The target is a PBP domain-containing protein from Halomonadaceae, possibly a single domain of it.

Target sequence: MLFCIHAYAENSTSPHDLVLIANPDSRTPMSISRETARAIFAMRQRSLDDSGAAIEVFVLPDASPVHSRFAKQVLGIYPSQLRLAWDRGVYSGTGQAPNQVTNQAQMLDRIANTTNGVGYVEREWVDERVRAIPLR

Starting nanobody (VHH), numbered sequentially along the chain: QVQLVETGGGLVQAGGSLRLSCAASGNIFEDYVMGWFRQAPGKQRELVAAIGLAGHARYADSVKGRFTISRDNTKGSVYLQMNSLKPEDTAVYYCAARDIYRGPGDYGYWGRGTQVTVSS

The two are predicted to dock like this:
């Protein structure tokens, strides 16, 4: 596995690369920063703009290798840090956990059917119902 | 420049089969959802089938169970296997590609189309 990391970092898009996805009817910006993505998925940022329209965040299970890669590679944090943030918000009554889906097929289904829904999949999973969001 | 070229259309009797092919010039398949659309005379163009990068397919209700979309990224080709054809399947069929960063319905590349005619 170690030798594959260098190839991915330098030269090509992989079908296994993680991408953010959004419901196409949402007012999702054309791109978002990594810091903004981190705040959204940690459930610290609840809207994409000043209008206050709530984001509906969807995640894979903690045990999912795709979730682990998303947290580490896209958000730059450990999956346990996300879980801790969610649990503390729920326990204290100051926040909510994101919506959990069971797999990438369900992620697409839920995002496609949820206005202001935001989630992630491996690039190869993107289909006609959703839009990918590039990071800037 | 990216071009999409459809082949495999023609005349077929009801109940028959056809296989449409779409060849893409250039290496767009890594970032594109591919779709087949059709347009009958006097009707709006409609999505028939779409296929994501991993080969996950979706179909219009009118063709589910009869049509199969597939893609071969090494050849740069997309296919539509059409079985149990009905006269109402008569249309010009278009291959199209949508960049994953664009919204649904915003297909940026289109073929010129291939006629499919199903006689009763």

All structures and outcomes here are computed, and none of the effects on binding has been measured.

## Variant 1: G52->S

The binder's G52, in CDR2, only grazes target E124 and V126. With serine here, the modelled interaction gets much stronger, and this variant becomes the current lead. S52 hydrogen-bonds to the backbone of target E124 and rests against D127. A small polar side chain probably fills space that glycine leaves empty.

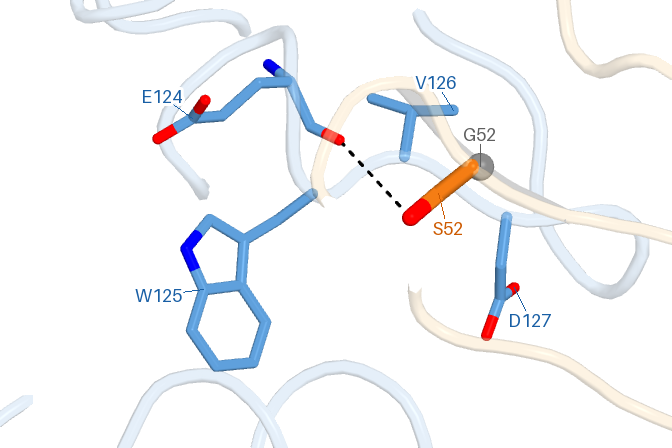
G52->S beside target E124, W125, V126 and D127, with the old side chain gray, the new one orange and target residues blue. Each close-up shows one of several predicted models, with close polar atoms joined by dashes; the text goes by what most predictions agree on, which may be fewer bonds.

## Variant 2: L53->E and Y107->E

L53 in CDR2 lies against target P15 and E124 and shares a backbone hydrogen bond with E124, while Y107 in CDR3 brushes target E128. The pair scores below the current lead. E53 gains a salt bridge to target R123 but loses the P15 contact and the backbone bond, and E107 makes no lasting contact. Adding two acids near an acidic patch may cost more than the bridge returns.

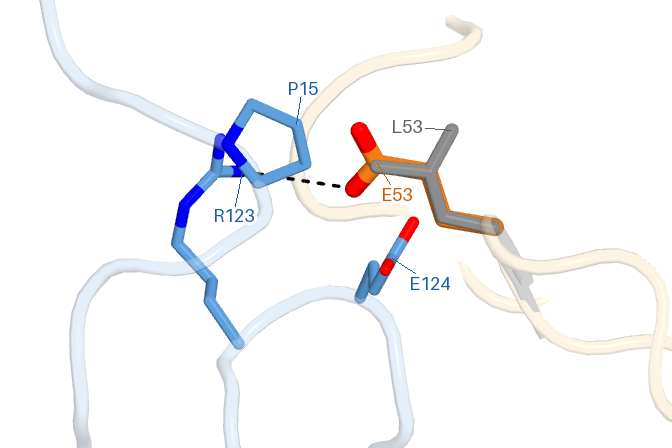
L53->E with target P15, R123 and E124.

## Variant 3: V33->D

V33 in CDR1 sits against target D127 and E128. Aspartate is predicted to be very harmful, leaving no reliable model of the complex. The likely cause is a negative charge forced against two acidic residues.

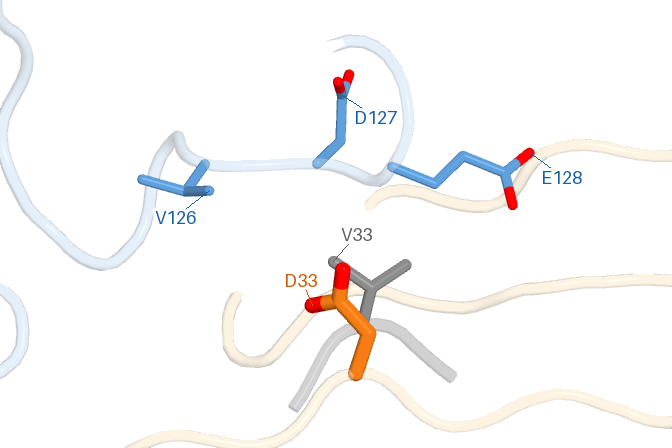
V33->D with target V126, D127 and E128.

## Variant 4: S52->Y

S52 bonds to the backbone of target E124 and contacts D127. The tyrosine variant scores far below the current lead and cannot be placed on the target with confidence. Space that accommodates serine is probably too tight for an aromatic ring.

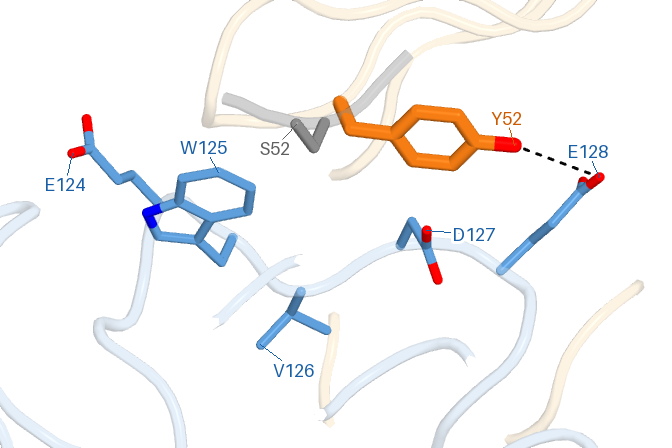
S52->Y with target residues E124 through E128.

## Variant 5: A57->G and R102->S

A57 in CDR2 has no consistent target contact, and R102 in CDR3 only skims target R131. Together the mutations are predicted to be helpful, and both enter the current lead. Neither position gains a contact, so the contacts do not explain the result. Removing a positive charge near target R131 could help, as could a more flexible CDR2, but the two effects cannot be separated.

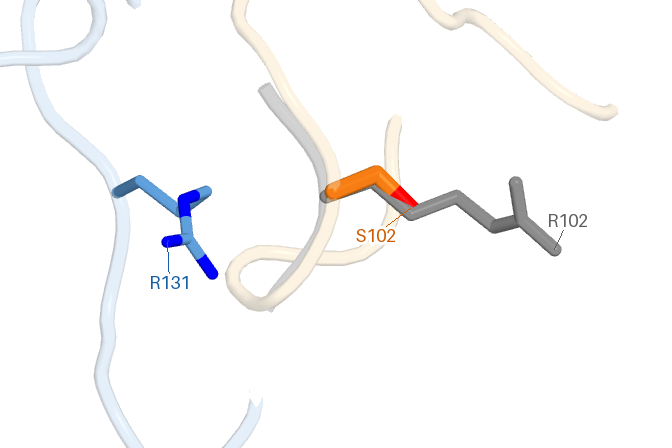
R102->S beside target R131.

## Variant 6: E30->R and I100->V

E30 in CDR1 hydrogen-bonds to target T13 and, through its backbone, to R123. I100 in CDR3 nestles against target R123, V126 and A132, with a backbone bond to A132. The modelled interaction gets weaker. R30 loses the T13 bond and the shorter V100 no longer reaches R123, though both backbone bonds survive. Either loss could matter, as could the added positive charge near target R123.

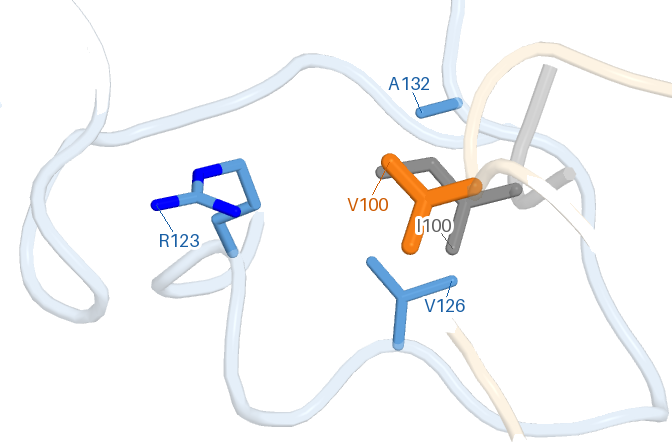
I100->V with target R123, V126 and A132.

## Variant 7: D31->L

D31 in CDR1 forms a salt bridge with target R123. Leucine scores below the current lead. It finds no stable contact, and the binder's L53 also loses its P15 contact and E124 backbone bond on the target. The charge pair probably helps hold this edge of the interface in place.

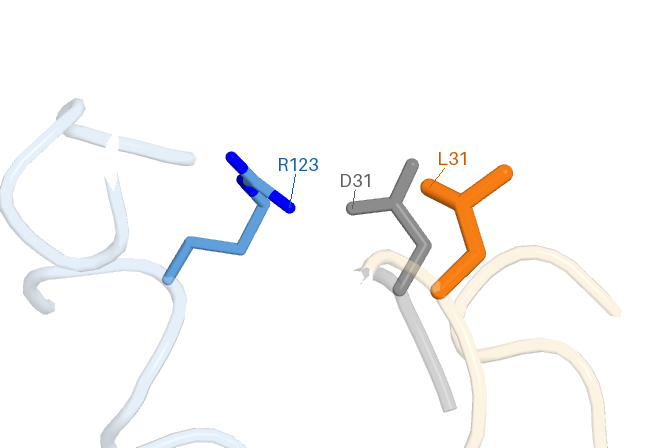
D31->L beside target R123.

## Variant 8: R98->S

R98 in CDR3 hydrogen-bonds to the backbone of target D127 and V130. Serine makes the modelled interaction much weaker. S98 falls out of contact, and although the binder picks up some packing elsewhere, its H56 leaves target W125 and its L53 loses the E124 backbone bond. Arginine's reach and multiple hydrogen-bond donors appear to anchor the target loop.

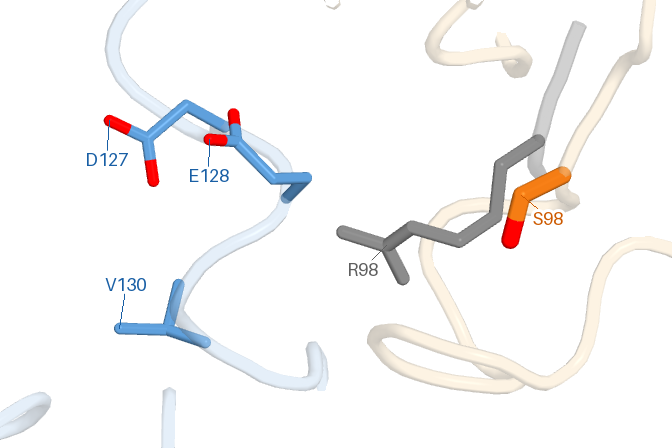
R98->S with target D127, E128 and V130.

## Variant 9: S52->G and R58->T

In the current lead, S52 rests on target D127. R58 in CDR2 lies along target E128 and R129, forming a salt bridge with the first while close to the like charge of the second. This combination is predicted to be very harmful. G52 and T58 make only glancing contacts, and the binder's L53 shifts its backbone bond from target E124 to V126. Variant 1 suggests that losing the serine contributes, while threonine's share is unknown.

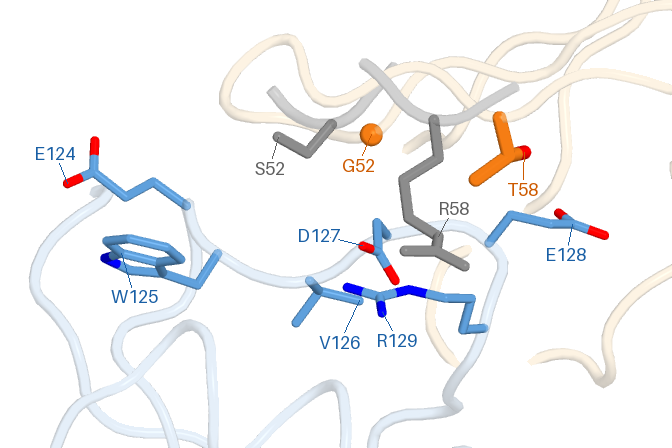
R58->T and S52->G with target residues E124 through R129.

## Variant 10: A54->L

A54 in CDR2 touches target E124 and shares a backbone hydrogen bond with it. The modelled interaction is weaker with leucine. L54 keeps both contacts and adds target W125, but neighboring L53 loses its P15 contact and its own bond to E124. The extra bulk may nudge CDR2 out of its close fit against the target helix.

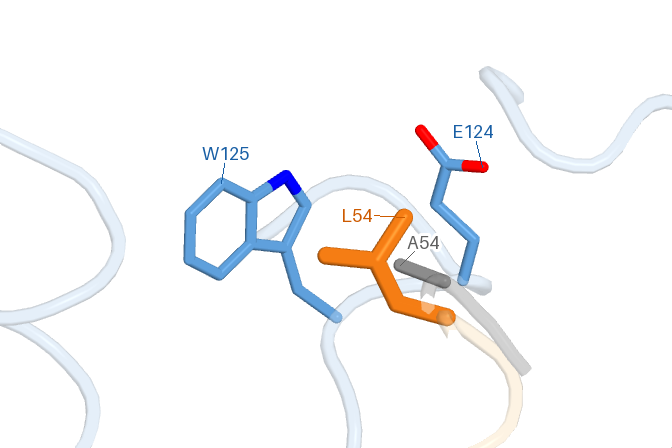
A54->L with target E124 and W125.

## Variant 11: A50->R and P104->M

A50 in CDR2 contacts target E128, and P104 in CDR3 leans on target P24. The variant scores far below the current lead, with no dependable binding arrangement. Arginine may be too large for position 50 despite the favorable charge of target E128, or CDR3 may need proline's rigidity.

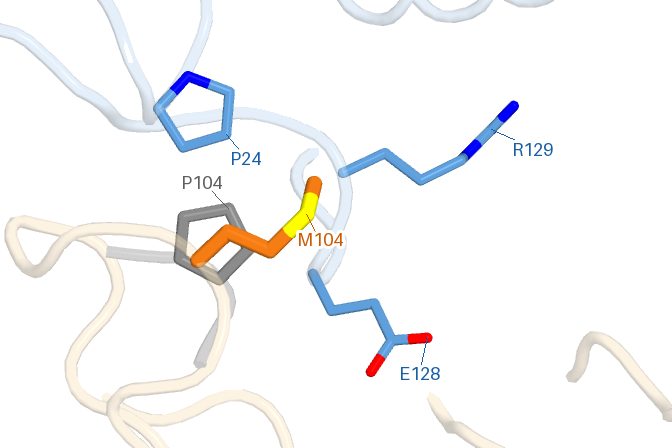
P104->M with target P24, E128 and R129.

## Variant 12: V33->K and Y101->H

V33 meets target D127 and E128, while Y101 in CDR3 covers target A132, I133 and P134. The predicted harm is large, and the model settles on no convincing complex. Along with variant 3, this hints that position 33 needs a compact, uncharged residue, although histidine's smaller, more polar ring at 101 could also be responsible.

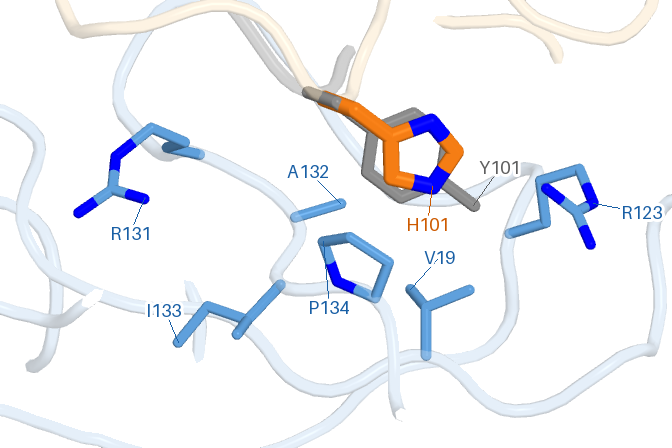
Y101->H with target V19, R123 and R131 through P134.

## Variant 13: Y101->Q and Y107->W

Y101 spans target A132 through P134, and Y107 is at the fringe of target E128. Changing both weakens the modelled interaction. Q101 retains A132 and P134 but misses I133, while W107 stays peripheral. Reduced coverage of this nonpolar stretch is a plausible cause, though neither mutation is tested alone.

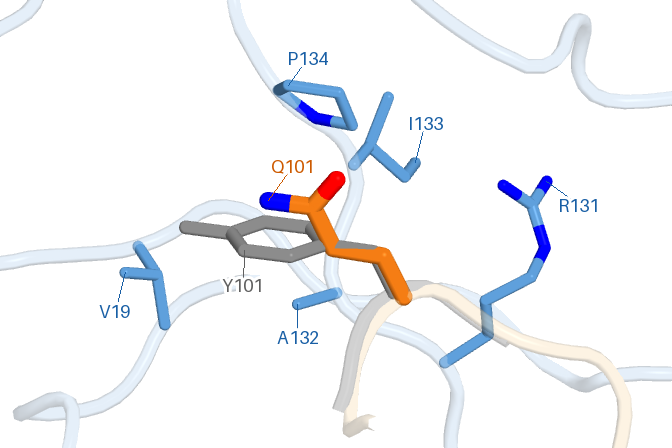
Y101->Q with target V19 and R131 through P134.

## Variant 14: I100->S and Y101->M

I100 and Y101 together cover target R123, V126 and A132 through P134, and I100 bonds to the A132 backbone. The double mutant scores far below the current lead, and its position on the target is uncertain. Giving up both a branched hydrophobic side chain and a ring probably removes too much of CDR3's nonpolar contact.

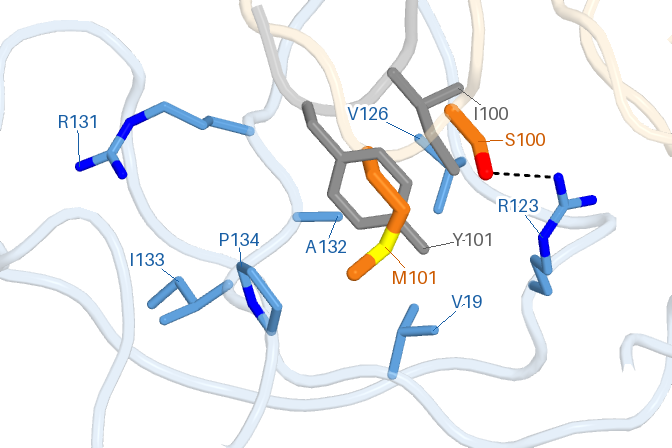
Y101->M and I100->S with target V19, R123, V126 and R131 through P134.

## Variant 15: R58->L

R58 runs alongside target E128 and R129 and forms a salt bridge with E128. Leucine is predicted to be harmless, scoring about level with the current lead, and is not carried forward. L58 contacts target D127, E128 and R129, while the binder's R98 takes up a salt bridge with E128. The bridge from position 58 therefore seems replaceable, perhaps because packing is preserved and repulsion from target R129 disappears.

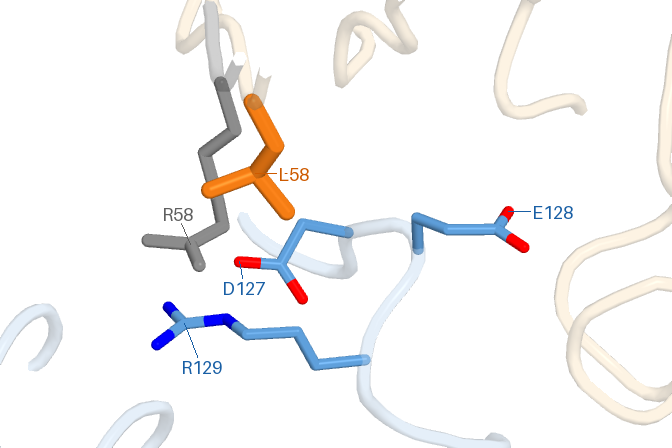
R58->L with target D127, E128 and R129.

## Variant 16: L53->S and G103->R

L53 touches target P15 and E124, with a backbone bond to E124, and G103 in CDR3 is just within reach of target R131. This variant scores above the current lead and replaces it. S53 gives up P15 but keeps both interactions with E124, R103 remains marginal, and the binder's P104 gains contact with target V130. A slightly reseated CDR3 might explain the gain, but neither mutation can be credited alone.

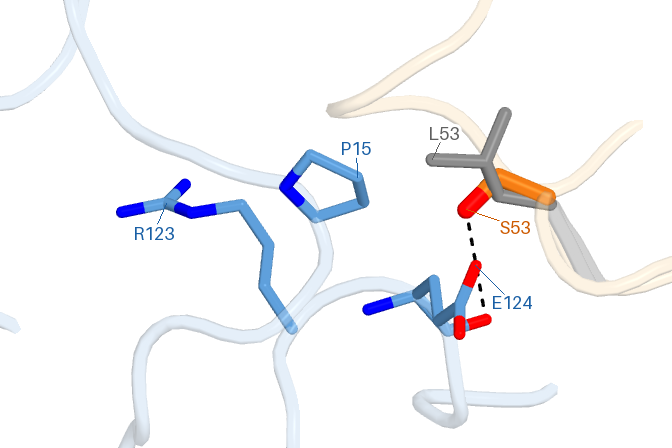
L53->S with target P15, R123 and E124.

## Variant 17: A50->N and H56->V

A50 abuts target E128, and H56 in CDR2 lies against target W125. The modelled interaction gets much weaker. N50 still touches E128, but V56 loses W125. Target E128 also changes partners, leaving the binder's V33 and R58 for R98, P104 and G105. Crowding at position 50, loss of the ring contact at 56, or both could be responsible.

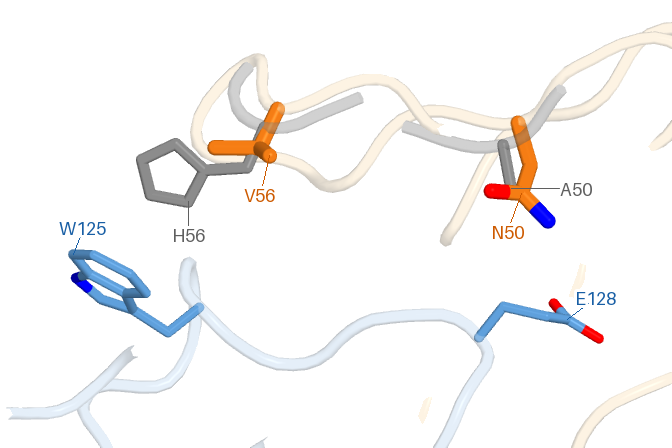
A50->N and H56->V with target W125 and E128.

## What the target wants

The best design is variant 16, which carries G52->S, L53->S, A57->G, R102->S and G103->R. It scores far above the starting nanobody, with a confidently modelled interface.

Final sequence: QVQLVETGGGLVQAGGSLRLSCAASGNIFEDYVMGWFRQAPGKQRELVAAISSAGHGRYADSVKGRFTISRDNTKGSVYLQMNSLKPEDTAVYYCAARDIYSRPGDYGYWGRGTQVTVSS

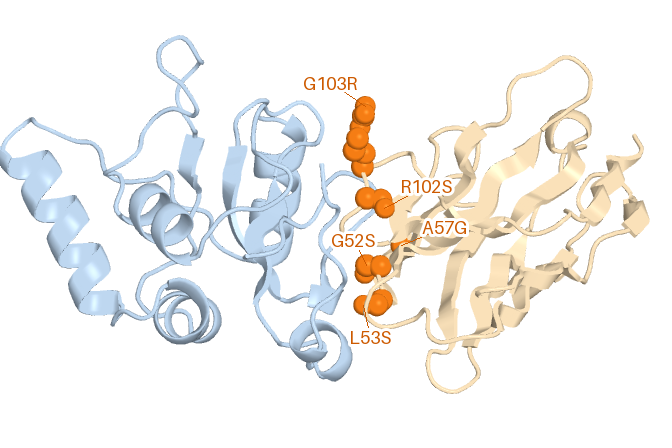
The final complex, with the target pale blue, the binder pale orange and side chains that differ from the start as orange spheres.

The predictions favor a close fit to the target's R123–W125 helical segment and the loop that follows through P134. Single mutations give the clearest guidance. The binder does best with serine at 52 against target D127, arginine at 98 to reach the loop backbone, an acid at 31 for target R123, a compact uncharged residue at 33, and a small one at 54 beside target E124. Position 58 accepts either arginine or leucine along target E128 and R129.

Paired mutations support more tentative advice. They favor keeping binder I100 and Y101 over the target's nonpolar V126 and A132–P134, H56 against target W125, A50 by target E128, and P104 by target P24. Serine suits position 53, where the backbone bond to target E124 is retained and contact with P15 appears dispensable.

The predictions argue against bulk at binder positions 52 and 54, and possibly 50, and against an acid facing target D127 and E128. A new salt bridge or an extra contact is no guarantee of improvement, particularly when it comes at the expense of a backbone hydrogen bond.